# Substitutions in an antibody Fv against a MepB family protein

A leucine in a surface loop was the most distinctive residue of the site on this bacterial MepB family protein, with side chains from both antibody chains gathered around it. Nothing was measured experimentally; all structures and binding effects were computed.

Target sequence: MIAIPNFLYKTNELVFNKLGLEIKSISLEKESADYNPCQLLLNEKKALFRTAKITPTKTGQFVTLWKRIPKGPIAPFAIEDNFDLVIINTETENHFGQFVFPKSILIEKGIFSTALKEGKRAIRVYPPWDKTTSKQAQQTQQWQLKYFMVIPFEKDVASQLYF

Starting Fv: VH: EVQLVQSGAEVKKPGSSVKVSCKASGGSLRKYLISWVRQAPGQGLEWMGGIILLIDTTNYAQKFQGRVTITADESTSTAYMELSSLRSEDTAVYYCARFALGYYASKEDGPSWGQGTLVTVSS VL: NFMLTQPHSVSESPGKTVTISCTRSSGSIDNDWVYWYQQRPGSAPTTVIYRNSNRPSGVPDRFSGSIDSSSNSASLTISGLKTEDEADYYCQSGGDNSVEMVFGGGTKLTVL

Folding the sequences together gives this model.
Amino acid sequence: MIAIPNFLYKTNELVFNKLGLEIKSISLEKESADYNPCQLLLNEKKALFRTAKITPTKTGQFVTLWKRIPKGPIAPFAIEDNFDLVIINTETENHFGQFVFPKSILIEKGIFSTALKEGKRAIRVYPPWDKTTSKQAQQTQQWQLKYFMVIPFEKDVASQLYF
Amino acid sequence: EVQLVQSGAEVKKPGSSVKVSCKASGGSLRKYLISWVRQAPGQGLEWMGGIILLIDTTNYAQKFQGRVTITADESTSTAYMELSSLRSEDTAVYYCARFALGYYASKEDGPSWGQGTLVTVSS
Amino acid sequence: NFMLTQPHSVSESPGKTVTISCTRSSGSIDNDWVYWYQQRPGSAPTTVIYRNSNRPSGVPDRFSGSIDSSSNSASLTISGLKTEDEADYYCQSGGDNSVEMVFGGGTKLTVL
Repeated sequence: MIAIPNFLYKTNELVFNKLGLEIKSISLEKESADYNPCQLLLNEKKALFRTAKITPTKTGQFVTLWKRIPKGPIAPFAIEDNFDLVIINTETENHFGQFVFPKSILIEKGIFSTALKEGKRAIRVYPPWDKTTSKQAQQTQQWQLKYFMVIPFEKDVASQLYF
Repeated sequence: EVQLVQSGAEVKKPGSSVKVSCKASGGSLRKYLISWVRQAPGQGLEWMGGIILLIDTTNYAQKFQGRVTITADESTSTAYMELSSLRSEDTAVYYCARFALGYYASKEDGPSWGQGTLVTVSS
Repeated sequence: NFMLTQPHSVSESPGKTVTISCTRSSGSIDNDWVYWYQQRPGSAPTTVIYRNSNRPSGVPDRFSGSIDSSSNSASLTISGLKTEDEADYYCQSGGDNSVEMVFGGGTKLTVL
């Protein structure tokens, strides 16, 4: 029996259990605790997990997405890092949902580092309830929403994201 | 130190195809970007396309779209570039280059270049 | 869809310093890593600077790379010029996807 952190109880009940995804292991990350950073093995899938945060002055929700180089600086995750998915929970007073990003889209969008481009140490995510007004935010929301599900979810949508 | 060894020079007729190989000694291709670059006589370097096996991604320069195919064989650590419908202006030296992936994951000394393969297209 | 512009040629005397510019036409120079290559006549290119400012083993510390965000450019600086530095020099940046590359037109360095 694996000890499940409090911040994962809701997601495990409302998402993973309903999809037949068993948490096989959890590795808590030591830094950026406000974003609930951990690594999950969901059946055979390796996932990075985060909880995004609402910030006072900008639309969307902020989340750190970086690793610590041993005895060195923080760095973006990279194409060679052994993960399949990045899961980012989003929540407001009245809404709950989840982005499920395959590594491939994060590489395409320049979030994970490649040989030719440095990735990002943090991103902003835009669930459907956040009204975007700038061109950049609208373009970002447009592609991100392809990987979003509201919770409670429609089974077909969740299956496409996780399977 | 990794060496990229390319196949030998070729003379081709217009309308035919050429397939150039690039073998990496002492390493896997999977964790690298393999790029193909050509240089016509007296001209600069021109990017043709590249492949990243780790994420099953291949892209080509628009100029060569439809005529170039880039593949790789992990078991032999060899990448290939095939250019079809050859014309005289395709006469050039063709290079492969290998880039380490990731910003902080490796202390590699930047990209390695193959020795080049001269392809001459004449009738 | 951007270009990298280099001077066609530069020249300088042995012992002096030369700087070769590489100006990006659109989007920020900071968006992508910049690489610098040296090519002697009849030879394959070799890497002299990778990821903006790093030198491969065996490249003398008189070679340096830098980025100037305000002019949207990269530079290769060679101090203490030697006659063996006479070569063509290319800058290269990443492009619109994880695979695409953009090369500058090249600069012929003459050491007089």

Numbering ran sequentially along each chain, not by an antibody scheme. Binder residues are marked VH or VL, and unmarked residues belong to the target.

In the starting model, that leucine, Leu116, was surrounded by VH Leu33, VH Phe99, VL Trp33 and VL Met101. A second target loop presented Ile79 and Glu80 to CDR-H2 and CDR-H3. Each candidate was built on the current lead and compared with it, beginning with the starting Fv.

## 1. VH tyrosine 103 to leucine and VL tryptophan 33 to methionine

In this candidate, predicted binding was weaker than in the current lead. VL Trp33 had lain across Leu116, Lys117 and Glu118, its backbone hydrogen-bonded to that of Leu116, while VH Tyr103 had rested against Glu118. The candidate could not be placed reliably on the target. Losing broad aromatic surfaces probably hurt, though neither substitution was tested alone.

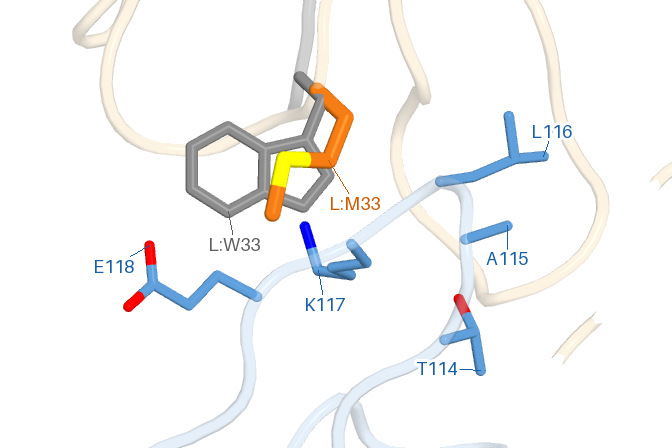
VL tryptophan 33 to methionine beside Leu116, Lys117 and Glu118, with the old side chain gray, the new one orange and target residues blue. These views use one predicted model apiece and draw its polar contacts as dashes; only those that persist from model to model count as bonds in the text.

## 2. VH glycine 102 to leucine

This substitution loosened the binder's predicted hold. The backbone of VH Gly102 had formed a hydrogen bond to Glu80. The new binding geometry was uncertain, but a bulky nonpolar side chain may have kept CDR-H3 from approaching that acidic residue.

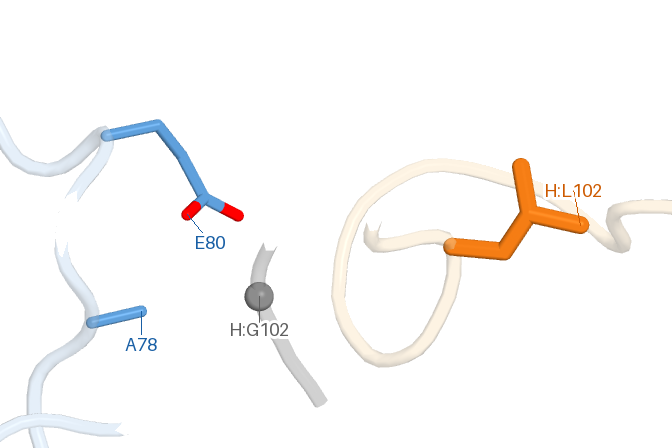
VH glycine 102 to leucine, overlaid on the earlier pose near Ala78 and Glu80.

## 3. VH leucine 101 to tryptophan

Tryptophan here was flagged for a predicted loss of affinity. VH Leu101 had touched both Ile79 and Ala115, spanning the two target loops. No dependable model emerged, and the large, rigid indole may simply have fitted poorly between them.

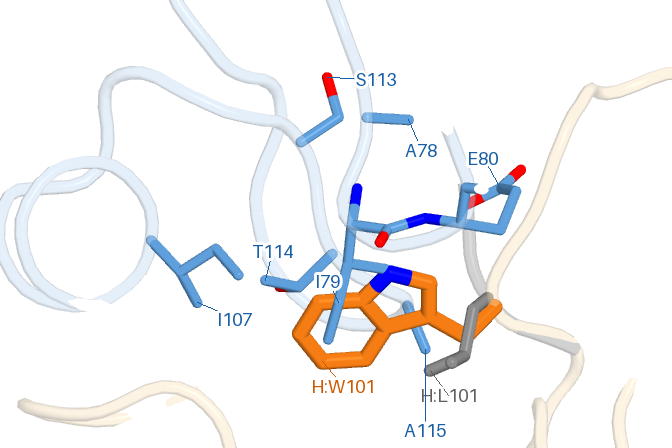
VH leucine 101 to tryptophan, overlaid on the earlier pose near Ile79, Glu80 and Ala115.

## 4. VL valine 99 to aspartate

With aspartate at this CDR-L3 position, computed binding was weaker than in the current lead. VL Val99 had only grazed Leu116, so lost packing explained little, and the candidate's placement was unresolved. A negative charge near the hydrophobic cluster could have been costly, since carboxylates resist giving up their water.

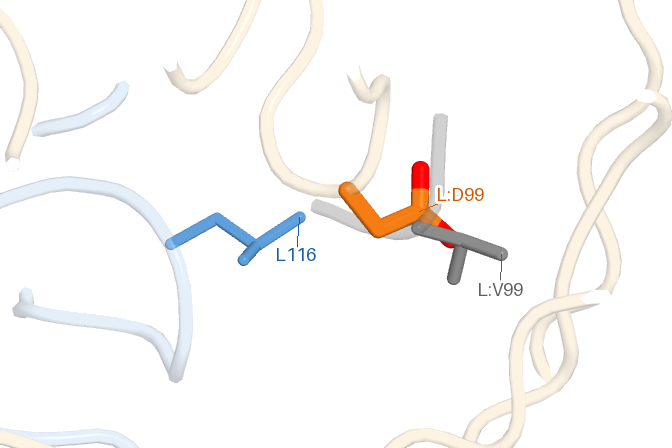
VL valine 99 to aspartate beside Leu116.

## 5. VH phenylalanine 99 to histidine

The change to histidine made the modelled grip looser. VH Phe99 had pressed against Leu116, and no trustworthy contacts could be assigned to its replacement. A smaller, more polar ring was presumably a poorer partner for the target's aliphatic side chain.

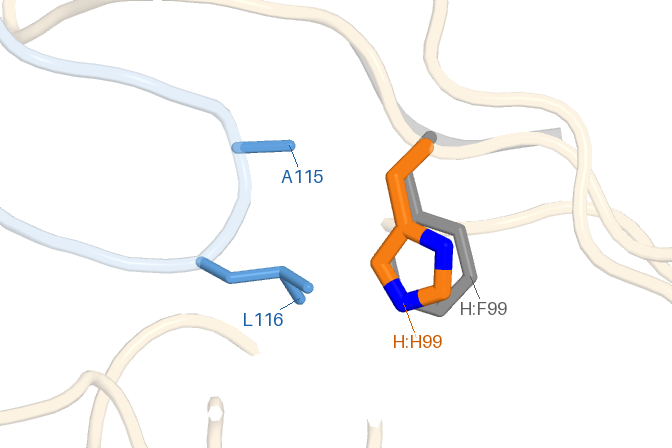
VH phenylalanine 99 to histidine beside Ala115 and Leu116.

## 6. VH leucine 101 to isoleucine

Isoleucine drew a flag for lower predicted affinity. The contacts of VH Leu101 with Ile79 and Ala115 gave way to an uncertain arrangement. Because the two isomers share size and nonpolar character, shape was the likelier cause: isoleucine branches closer to the backbone and can restrict how a loop bends.

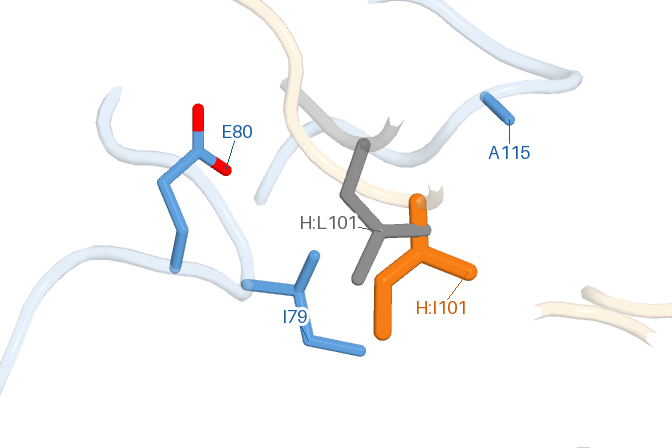
VH leucine 101 to isoleucine beside Ile79, Glu80 and Ala115.

## 7. VL aspartate 32 to asparagine

In the asparagine candidate, predicted binding was far stronger than in the current lead. VL Asp32 had formed a salt bridge with Lys117, whereas VL Asn32 merely brushed Leu116 and Lys117. The backbone hydrogen bond from VL Asn31 to Lys117 also disappeared.

These contacts did not explain the gain. One possibility was that the partly buried carboxylate had cost more in lost hydration than its salt bridge repaid, a penalty that a neutral amide would reduce. This candidate became the current lead, and VL Asn32 was carried forward.

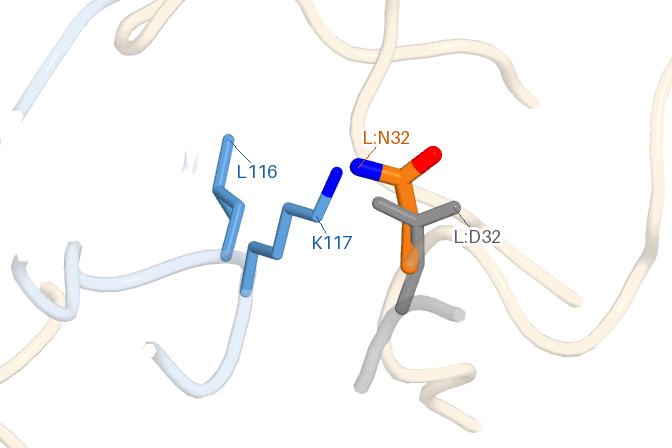
VL aspartate 32 to asparagine beside Leu116 and Lys117.

## 8. VH isoleucine 55 to tryptophan and VH leucine 101 to histidine

Together, these substitutions left the predicted hold much looser. Both original side chains had leaned on Ile79, and VH Leu101 had also reached Ala115. The complex could not be modelled with confidence. Two rigid rings may have disrupted the packing around Ile79, but their effects could not be separated.

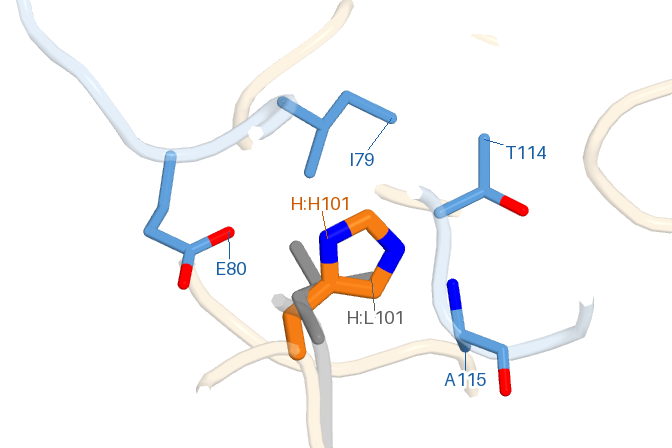
VH leucine 101 to histidine, overlaid on the earlier pose near Ile79, Glu80 and Ala115.

## 9. VH leucine 33 to valine and VH glycine 102 to glutamine

This pair was flagged for a large predicted loss of affinity. VH Leu33 had contacted Ala115 and Leu116, and VH Gly102 had hydrogen-bonded to Glu80 through its backbone. With no reliable structure, the causes stayed speculative: valine might have fallen short of its partners, or glutamine might have crowded the approach to Glu80.

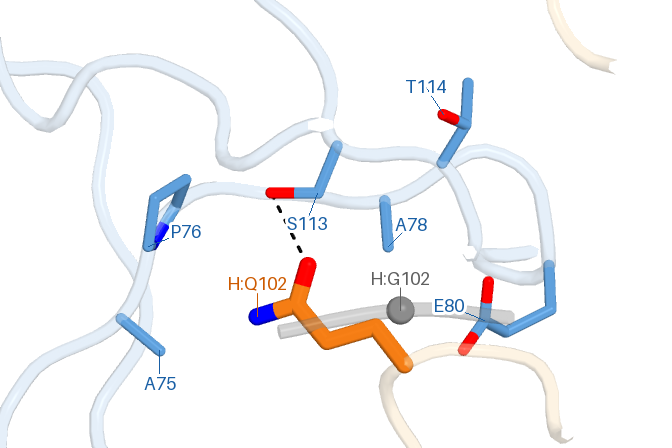
VH glycine 102 to glutamine near Ala78, Glu80, Ser113 and Thr114.

## 10. VH isoleucine 52 to tryptophan

With tryptophan at this CDR-H2 position, computed binding was far weaker than in the current lead. VH Trp52 kept the isoleucine's contact with Ile79 and extended to Thr114, Ala115 and Leu116. VH Tyr103 also picked up Ile69, and VL Asn31 regained its hydrogen bond to Lys117.

However, VH Leu33 lost Ala115, VH Phe99 lost Leu116, and the bond from VH Gly102 to Glu80 broke. The indole apparently made its new contacts at the expense of more valuable ones.

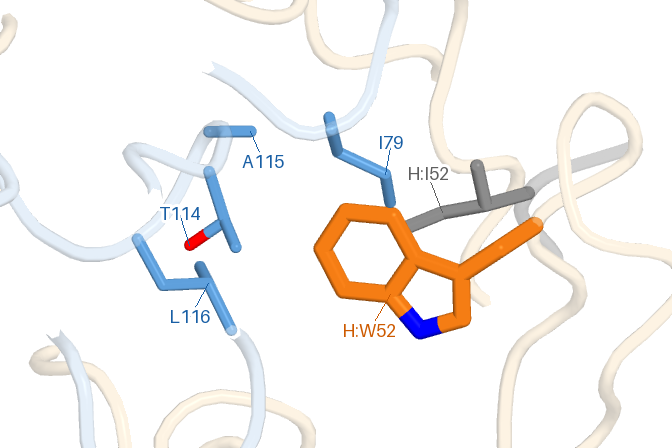
VH isoleucine 52 to tryptophan beside Ile79, Thr114, Ala115 and Leu116.

## 11. VH isoleucine 55 to tyrosine and VL glutamine 92 to phenylalanine

The predicted effect of these substitutions was a much looser hold. VH Ile55 had sat against Ile79, while VL Gln92 had scarcely reached Leu116. Neither new ring could be positioned with certainty. Either might have crowded its surroundings, and the loss could not be assigned to one alone.

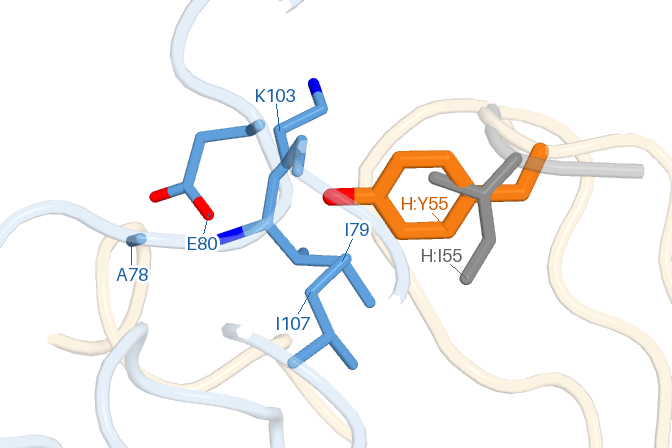
VH isoleucine 55 to tyrosine, overlaid on the earlier pose near Ile79, Lys103 and Ile107.

## 12. VH phenylalanine 99 to arginine

Arginine here raised a flag for a steep drop in predicted affinity. It removed the phenyl ring that had met Leu116, and no convincing binding mode was found. Together with the histidine candidate, this suggested that the position needed a nonpolar surface.

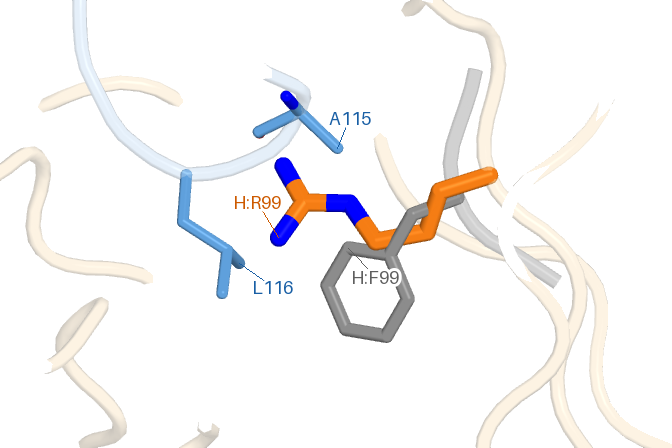
VH phenylalanine 99 to arginine, overlaid on the earlier pose near Ala115 and Leu116.

## 13. VH leucine 33 to tyrosine and VH glycine 102 to aspartate

In this candidate, modelled binding was far weaker than in the current lead. VH Leu33 had covered Ala115 and Leu116, and VH Gly102 had bonded to Glu80; the new contacts remained undetermined. Aspartate could have repelled Glu80, and tyrosine could have been too large beside Leu116, but neither explanation was isolated.

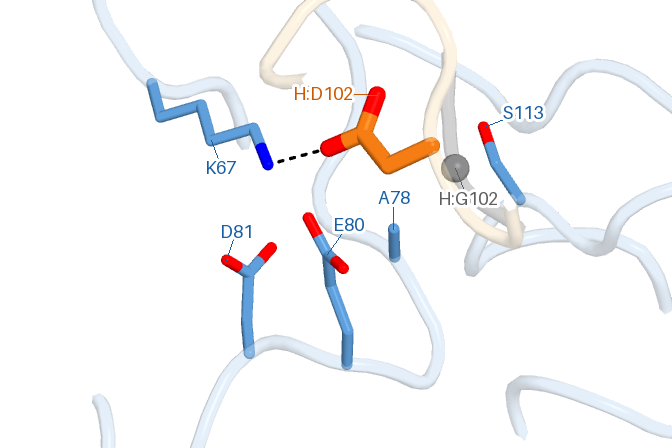
VH glycine 102 to aspartate near Lys67, Glu80, Asp81 and Ser113.

## 14. VH leucine 101 to arginine and VL methionine 101 to leucine

This pair tightened the binder's predicted hold. VH Arg101 lay against Glu80, where the leucine had faced Ile79 and Ala115, and VL Leu101 preserved the methionine's contact with Leu116. Nearby, VH Leu54 shifted from Glu80 to Ile79, VH Ile55 moved from Ile79 to Ser104, and VH Phe99 took over Ala115 from VH Leu33.

A flexible, positive side chain plausibly suited Glu80, although no salt bridge was modelled, and VL Leu101 may have fitted Leu116 more snugly. Neither substitution could be credited alone. Both were carried forward in the new lead.

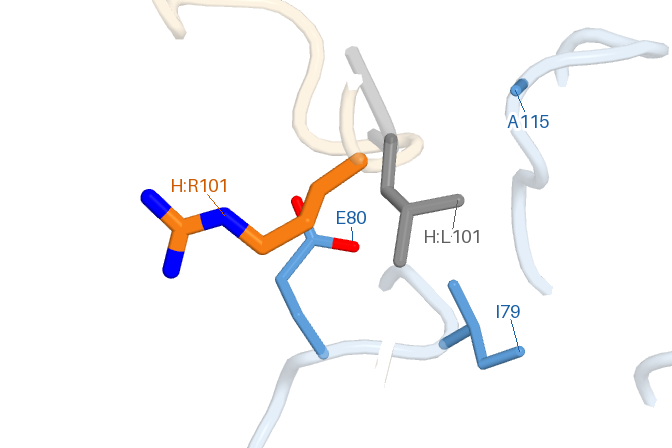
VH leucine 101 to arginine beside Ile79, Glu80 and Ala115.

## 15. VH glycine 102 to serine

Serine was flagged for a predicted gain in affinity. VH Ser102 kept the backbone hydrogen bond to Glu80, added a side-chain hydrogen bond to it, and settled against Ser113 and Thr114. Meanwhile, VH Leu54 released Ile79 and VH Ile55 released Ser104.

A small, neutral hydroxyl seemed to fit where leucine, glutamine and aspartate may not have, although those were tried in earlier leads and the last two only in pairs. The serine was kept.

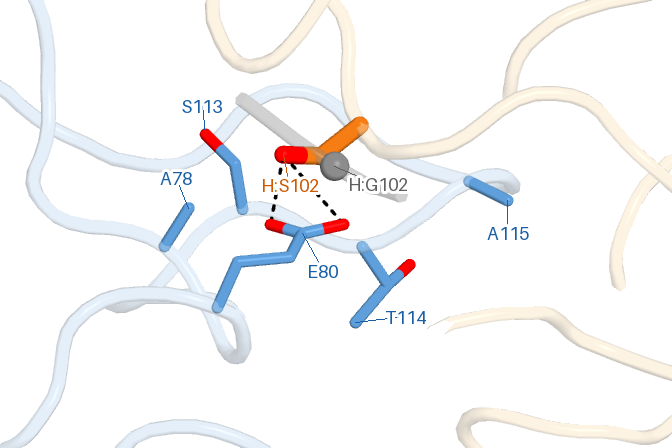
VH glycine 102 to serine beside Glu80, Ser113 and Thr114.

## The final design and what the predictions favored

Candidate 15 was the best overall, combining VL Asn32, VL Leu101, VH Arg101 and VH Ser102. Its predicted binding was far better than that of the starting Fv, and its interface was modelled with confidence.

Final Fv: VH: EVQLVQSGAEVKKPGSSVKVSCKASGGSLRKYLISWVRQAPGQGLEWMGGIILLIDTTNYAQKFQGRVTITADESTSTAYMELSSLRSEDTAVYYCARFARSYYASKEDGPSWGQGTLVTVSS VL: NFMLTQPHSVSESPGKTVTISCTRSSGSIDNNWVYWYQQRPGSAPTTVIYRNSNRPSGVPDRFSGSIDSSSNSASLTISGLKTEDEADYYCQSGGDNSVELVFGGGTKLTVL

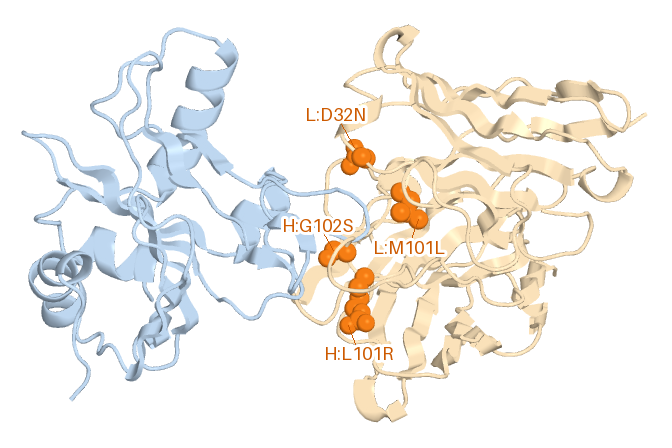
The final complex, with the target pale blue, the binder pale orange and side chains that differed from the start as orange spheres.

The predictions favored a nonpolar enclosure for Leu116, built from VH Leu33, VH Phe99, VL Trp33 and VL Leu101. Hydrogen bonds secured the same loop, from VL Tyr35 to the Ala115 backbone and from the backbones of VL Trp33 and VL Asn31 to Leu116 and Lys117, respectively. At VL 32, neutral asparagine was strongly preferred to aspartate, despite the lost salt bridge.

Around Glu80, they favored a small hydrogen-bonding side chain at VH 102 and, together with VL Leu101, arginine at VH 101. Further hydrophobic contact came from VH Ile52 on Ile79, VH Ile55 on the helical Ile107, and VH Tyr104 on the strand residues Ile69, Pro73 and Ala75.

The predictions argued against polar or charged residues at VH 99, aspartate at VL 99, tryptophan at VH 52, tryptophan or isoleucine at VH 101, and bulk at VH 102. Less directly, the paired substitutions discouraged aromatic rings at VH 55 and replacement of VH Leu33 or VL Trp33.